The target is an HTH cro/C1-type domain-containing protein from Eubacteriales, possibly a single domain of it: METITTGKRLKALREDRGLSQSQLAKKADINSRVLQTYEQDDRDIAGAKLKTLLKVCVALECRLEDIVTDDETLALIAAYNRR

The starting binder is a nanobody of 124 residues: DVQLVESGGGLVQPGGSLRLSCAYSGSISNNYLMDWYRQAPGKERELVAGILTLEDLKADSTNYADSVKGRFTISRDSAKNTVYLQMNSLKPEDTAVYYCNALVVRNGLTYDYWGQGTQVTVSS

The site lies mainly along the target's C-terminal helix. Acidic Asp71 and Glu72 mark one end and basic Arg82 and Arg83 the other, with a nonpolar stretch of Leu74, Ala75, Leu76, Ala78 and Ala79 between them. The nanobody meets it with all three CDR loops and part of its framework.

Structures and outcomes here are computed, not measured, so every statement about binding is a prediction. Residues are numbered sequentially along each chain, without an antibody numbering scheme. Each candidate makes one mutation in the current lead, the best nanobody so far, and is compared with it.

## Candidate 1: position 52

With glycine in place of Leu52 in CDR2, predicted affinity falls. The leucine rests against the target's Ala75 and Ala79, whereas the mutant cannot be placed on the target with confidence. Alanines leave a low, nonpolar patch on a helix, and glycine presumably has nothing with which to cover it. The starting design remains the lead.

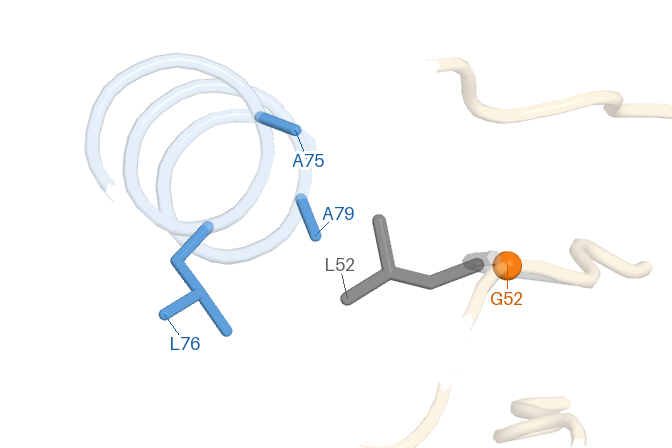
Glycine in place of Leu52, laid onto the earlier design's pose beside target Ala75, Leu76 and Ala79, with the old side chain gray, the new residue orange and the target's residues blue. The close-ups each come from a single predicted structure, whose polar contacts are dashed; the description keeps to bonds found in a majority of the models.

## Candidate 2: position 105

Leucine in place of Val105 in CDR3 lowers predicted affinity. The valine fits against target Asp71, Leu74 and Ala75, but no reliable pose emerges with leucine. Since both residues are hydrophobic, shape is the likelier cause: valine branches next to the backbone, while leucine carries its bulk farther out. Valine stays.

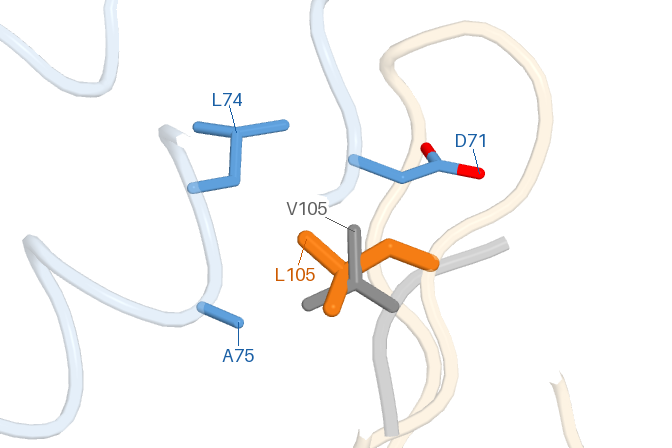
Leucine in place of Val105, with target Asp71, Leu74 and Ala75.

## Candidate 3: position 101

Predicted affinity falls when lysine stands in place of Asn101 in CDR3. The asparagine hydrogen-bonds to target Arg82, and with lysine the binding arrangement becomes uncertain. A neutral hydrogen-bond acceptor has given way to a longer, positive side chain, which the arginine would be expected to repel. The mutation is dropped.

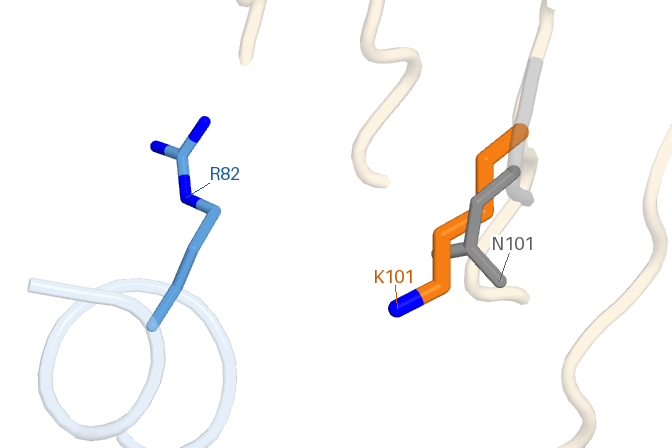
Lysine in place of Asn101, with target Arg82.

## Candidate 4: position 33

Serine in place of Leu33 in CDR1 brings a fall in predicted affinity. Leucine lies against target Ala79 and Arg82, and the serine version has no well-defined position on the target. A small, polar side chain probably leaves this largely nonpolar surface poorly covered. Leucine is retained.

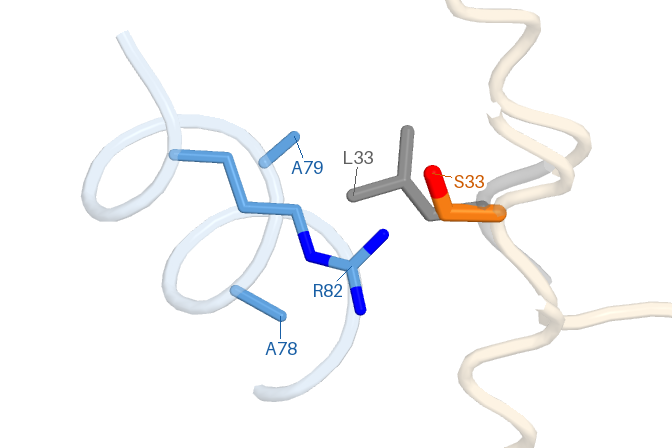
Serine in place of Leu33, with target Ala78, Ala79 and Arg82.

## Candidate 5: position 105

With isoleucine in place of Val105, predicted affinity holds about steady. Isoleucine touches the same target residues as valine: Asp71, Leu74 and Ala75. It is an isomer of leucine but shares valine's branching at the beta carbon, which suggests that this spot is sensitive to where the bulk sits. The current lead keeps its valine.

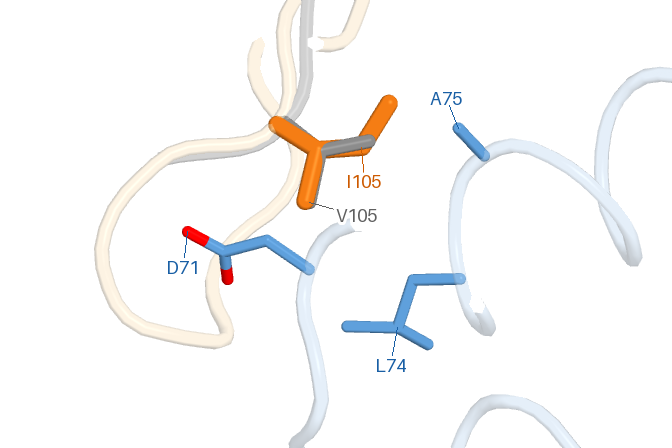
Isoleucine in place of Val105, with target Asp71, Leu74 and Ala75.

## Candidate 6: position 35

Glycine in place of Asp35 in CDR1 leaves predicted affinity essentially unchanged. The aspartate forms a salt bridge with target Arg82, while glycine makes no lasting contact. The bridge thus appears dispensable, perhaps because burying a charge costs about as much as pairing it returns. With nothing gained, Asp35 stays.

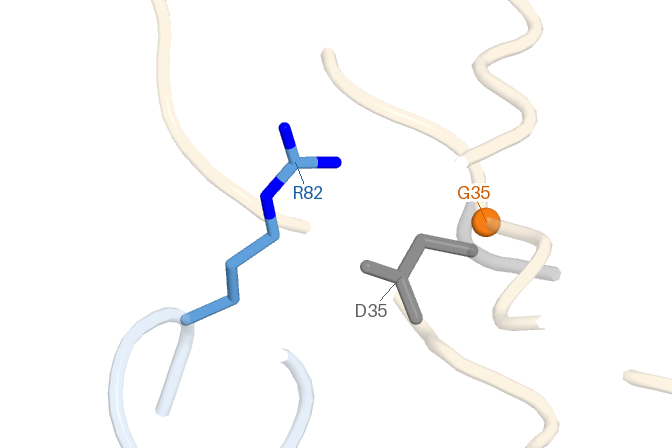
Glycine in place of Asp35, with target Arg82.

## Candidate 7: position 31

Predicted affinity scarcely moves with arginine in place of Asn31 in CDR1. Asparagine leans on target Asp71 and Glu72. Arginine could in principle pair with either acid, yet it settles on no target residue, and an opposite charge nearby is of little use unless the geometry lets the groups meet. The current lead stands.

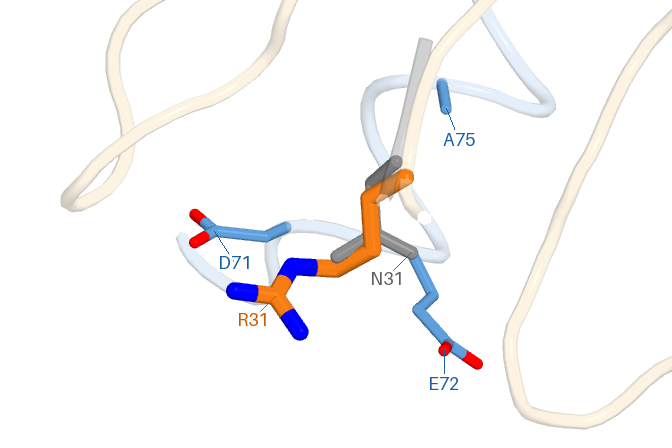
Arginine in place of Asn31, with target Asp71, Glu72 and Ala75.

## Candidate 8: position 106

Lysine in place of Arg106 in CDR3 gives much the same predicted affinity. Either side chain only grazes target Asp71, and the positive charge is conserved, so the interface has little to register. Arginine is kept.

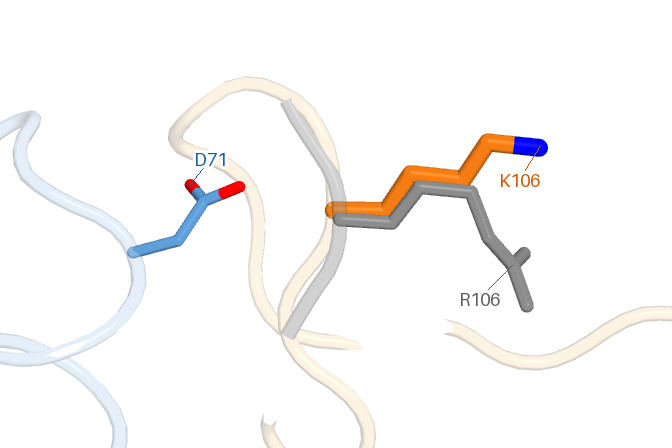
Lysine in place of Arg106, with target Asp71.

## Candidate 9: position 109

With tyrosine in place of Leu109 in CDR3, predicted affinity rises. Leucine merely brushes target Arg9 and Leu74, whereas tyrosine packs against Ile4, in a loop near the target's N-terminus. The broad ring seems to turn a marginal position into a useful hydrophobic contact. Elsewhere, the nanobody's Glu55 trades a close like-charge approach to target Glu72 for packing against it. This candidate becomes the current lead.

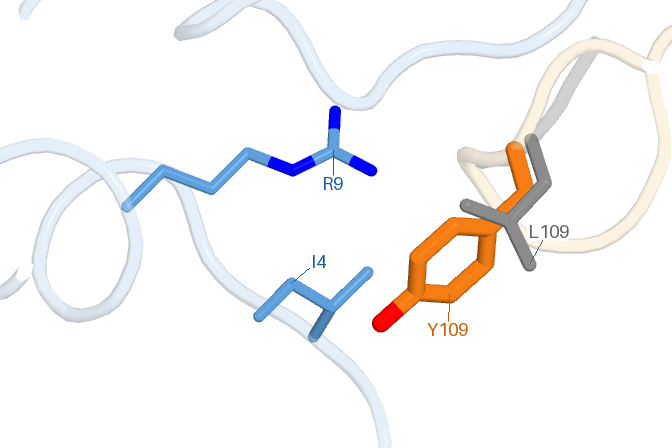
Tyrosine in place of Leu109, with target Ile4 and Arg9.

## Candidate 10: position 33

With tyrosine in place of Leu33, predicted affinity falls. In the current lead, leucine covers target Ala78, Ala79 and Arg82, and tyrosine loses Ala78. The nanobody's Leu103 also leaves Arg82 as its Leu47 moves against that residue, and its Glu55 again brings its charge near target Glu72. The ring may be too bulky here, which together with the serine result points to a medium-sized nonpolar side chain. Leu33 remains.

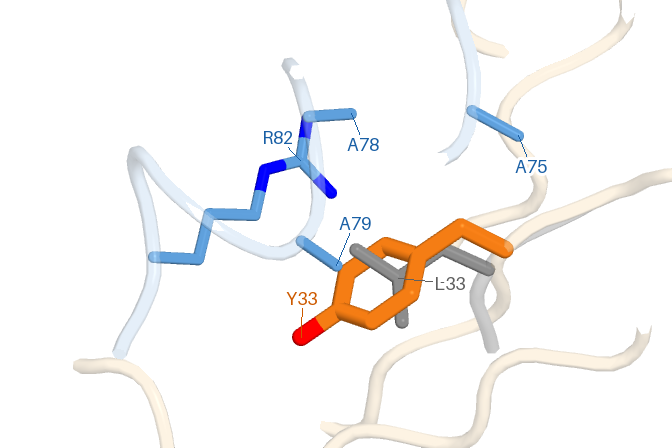
Tyrosine in place of Leu33, with target Ala75, Ala78, Ala79 and Arg82.

## Candidate 11: position 54

Histidine in place of Leu54 in CDR2 makes predicted affinity fall. It preserves leucine's contacts with target Glu72 and Leu76 and adds a hydrogen bond to the Glu72 backbone. However, the nanobody's Asn31, Leu33 and Leu52 lose touch with target Asp71, Ala78 and Ala75, respectively, and its Glu55 comes charge to charge with Glu72. The new bond apparently cannot pay for the looser fit around it, and the mutation is set aside.

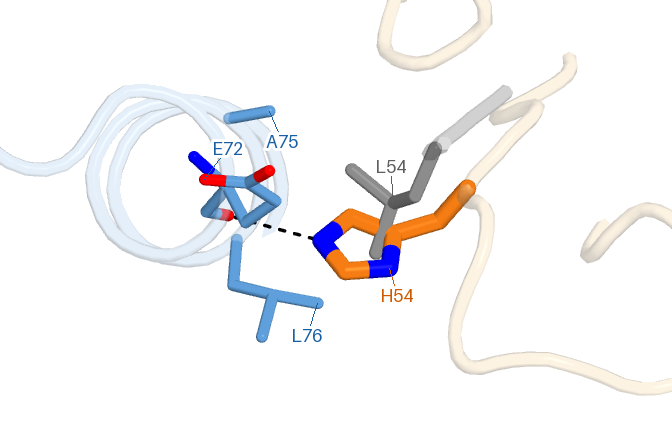
Histidine in place of Leu54, with target Glu72, Ala75 and Leu76.

## Candidate 12: position 56

Serine in place of Asp56 in CDR2 raises predicted affinity. Aspartate hydrogen-bonds to target Glu72 through its backbone, but also presses a negative charge against that acid. Serine keeps the backbone bond and adds one from its hydroxyl, plausibly converting repulsion into attraction. The gain comes even though the neighbouring Glu55 slips from packing back to a like-charge approach to Glu72. Ser56 joins Tyr109 in the current lead.

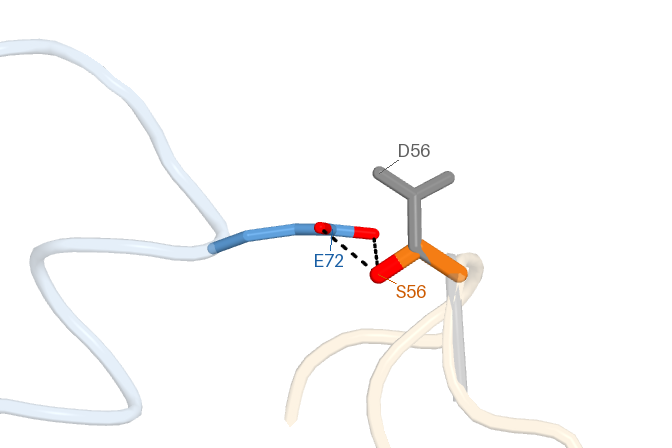
Serine in place of Asp56, with target Glu72.

## Candidate 13: position 35

Predicted affinity falls with asparagine in place of Asp35. The salt bridge to target Arg82 becomes a hydrogen bond, but lost charge alone is a poor explanation, since glycine is tolerated in the starting design. The surrounding shifts may matter more. The nanobody's Leu47 and Asn63 engage Arg82, while its Ser61 loses a hydrogen bond to target Arg83, Asn63 stops packing there, and Leu52 leaves target Ala79. Aspartate is retained.

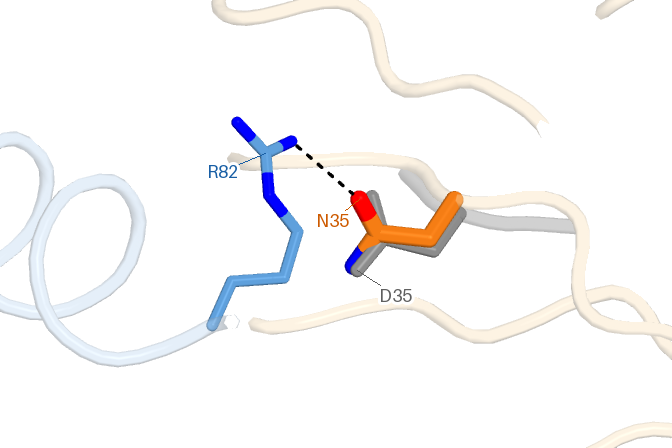
Asparagine in place of Asp35, with target Arg82.

## Candidate 14: position 108

With asparagine in place of Gly108 in CDR3, predicted affinity falls sharply. Glycine's backbone hydrogen-bonds to target Arg9 and Asp71, and the mutant yields no dependable model of the complex. Glycine allows close approaches and backbone angles that most residues resist, so an added side chain may crowd the target or distort the loop. The current lead is unchanged.

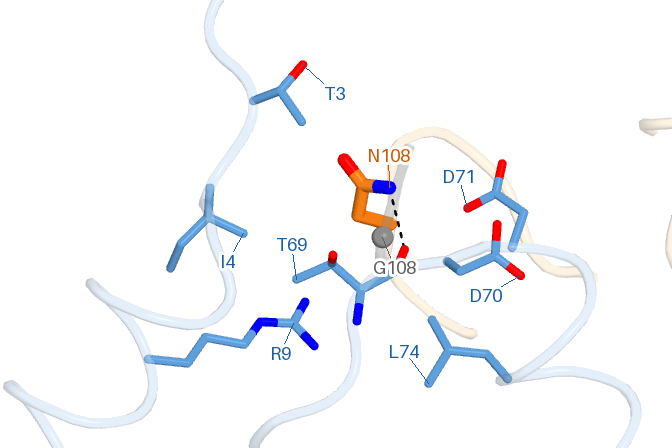
Asparagine in place of Gly108, with target residues including Ile4, Arg9, Thr69, Asp71 and Leu74.

## Candidate 15: position 110

Predicted affinity rises with tyrosine in place of Thr110 in CDR3. Threonine hardly reaches target Leu74. Tyrosine lies against Glu65, Leu74 and Ala78 and hydrogen-bonds to the Leu74 backbone. Its ring and hydroxyl seem well matched to a surface offering both nonpolar area and a polar partner, enough to outweigh the loss of packing between the nanobody's Leu103 and Ala78. Tyr110 is carried forward with Ser56 and Tyr109.

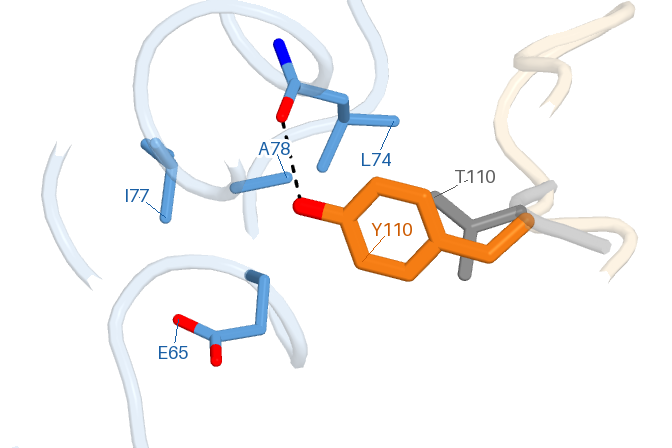
Tyrosine in place of Thr110, with target Glu65, Leu74, Ile77 and Ala78.

## Candidate 16: position 105

Lysine in place of Val105 causes a steep fall in predicted affinity. Valine's fit against target Asp71, Leu74 and Ala75 gives way to an unresolved pose. Although Asp71 offers an opposite charge, lysine is long and lacks the beta branch of valine and isoleucine, and its charge would probably sit badly against Leu74 and Ala75. Valine again stays.

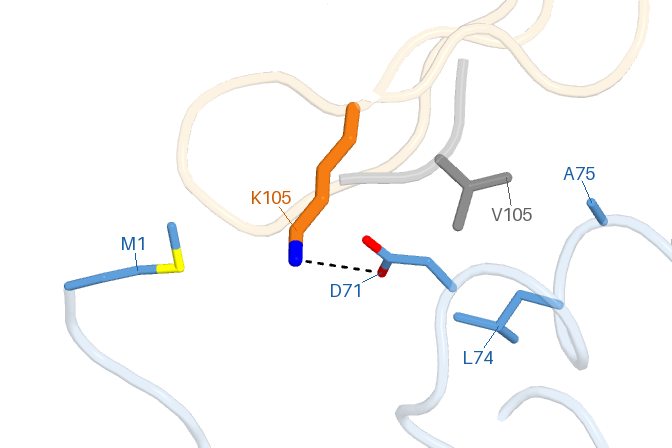
Lysine in place of Val105, with target Met1, Asp71, Leu74 and Ala75.

## Candidate 17: position 33

With valine in place of Leu33, predicted affinity is about level. Leucine now spans target Ala75, Ala78 and Ala79. The shorter valine gives up Ala75, while the like-charge approach of the nanobody's Glu55 to target Glu72 disappears. Unlike serine or tyrosine, a modest aliphatic side chain seems sufficient. The current lead keeps leucine.

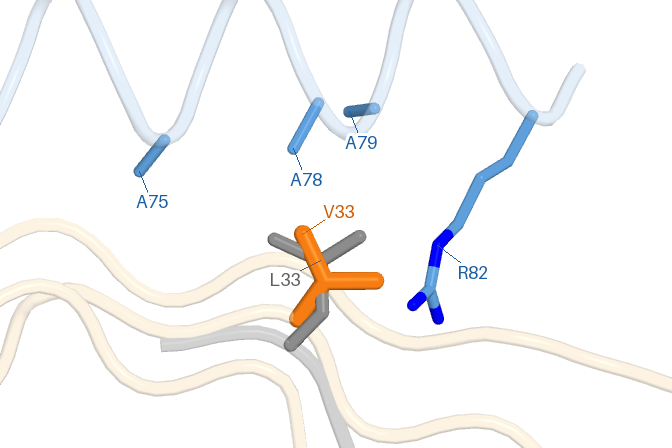
Valine in place of Leu33, with target Ala75, Ala78, Ala79 and Arg82.

## Candidate 18: position 52

Tyrosine in place of Leu52 makes little difference to predicted affinity. Contact moves along the target helix, from Ala75 and Ala79 to Ala79 and Arg82, and the nanobody's Asn31 and Leu54 take over Ala75. Asn31 leaves target Asp71, Leu54 leaves target Glu72, and the nanobody's Glu55 exchanges its backbone bond to Glu72 for packing. These shifts appear to cancel. Taken with glycine, the result suggests that position 52 needs bulk but can vary in shape. The mutation is not adopted.

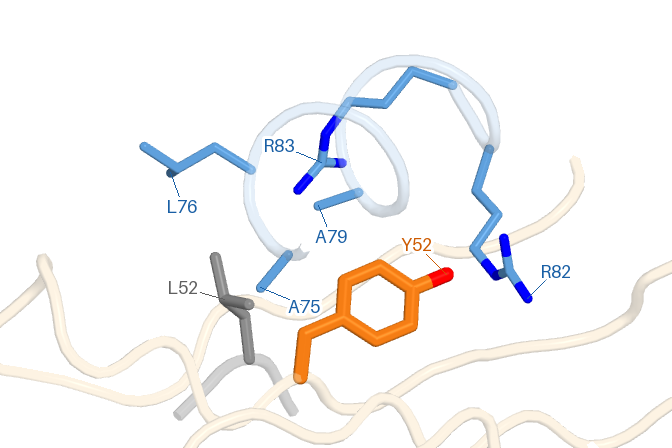
Tyrosine in place of Leu52, with target Ala75, Leu76, Ala79, Arg82 and Arg83.

## The final design

The best design overall is candidate 15, with serine in place of Asp56 and tyrosine in place of both Leu109 and Thr110. Its interface is modelled with confidence, and its predicted affinity is far above that of the starting nanobody.

Its sequence is: DVQLVESGGGLVQPGGSLRLSCAYSGSISNNYLMDWYRQAPGKERELVAGILTLESLKADSTNYADSVKGRFTISRDSAKNTVYLQMNSLKPEDTAVYYCNALVVRNGYYYDYWGQGTQVTVSS

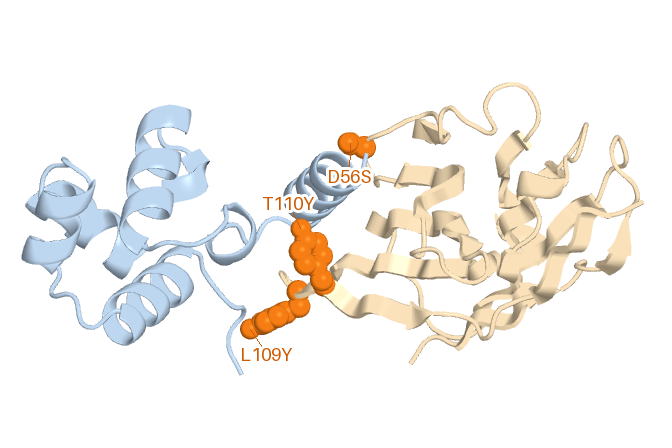
The whole final complex, with the target pale blue, the nanobody pale orange and the side chains of Ser56, Tyr109 and Tyr110 as orange spheres.

## What the target wants

Over the nonpolar middle of the target helix, the predictions favor well-fitted hydrophobic side chains. Nanobody position 33 takes leucine or valine, position 52 leucine or tyrosine, and position 105 the beta-branched valine or isoleucine, while leucine is preferred to histidine at 54. In CDR3, they favor tyrosines at 109 and 110, which extend the interface to target Ile4 and Glu65, next to a glycine at 108 whose backbone bonds to target Arg9 and Asp71.

At the charged ends, the predictions favor neutral hydrogen-bonding partners: nanobody Ser56 for target Glu72, and nanobody Asn101 for target Arg82. Aspartate at 35 pairs with Arg82 and fares better than asparagine, though its salt bridge does not appear essential.

The predictions argue against like charges facing the target at 56 or 101, against stripping away the side chain at 52, against serine or tyrosine at 33, and against leucine at 105. The largest predicted losses come from putting lysine at 105 and from giving position 108 an asparagine side chain.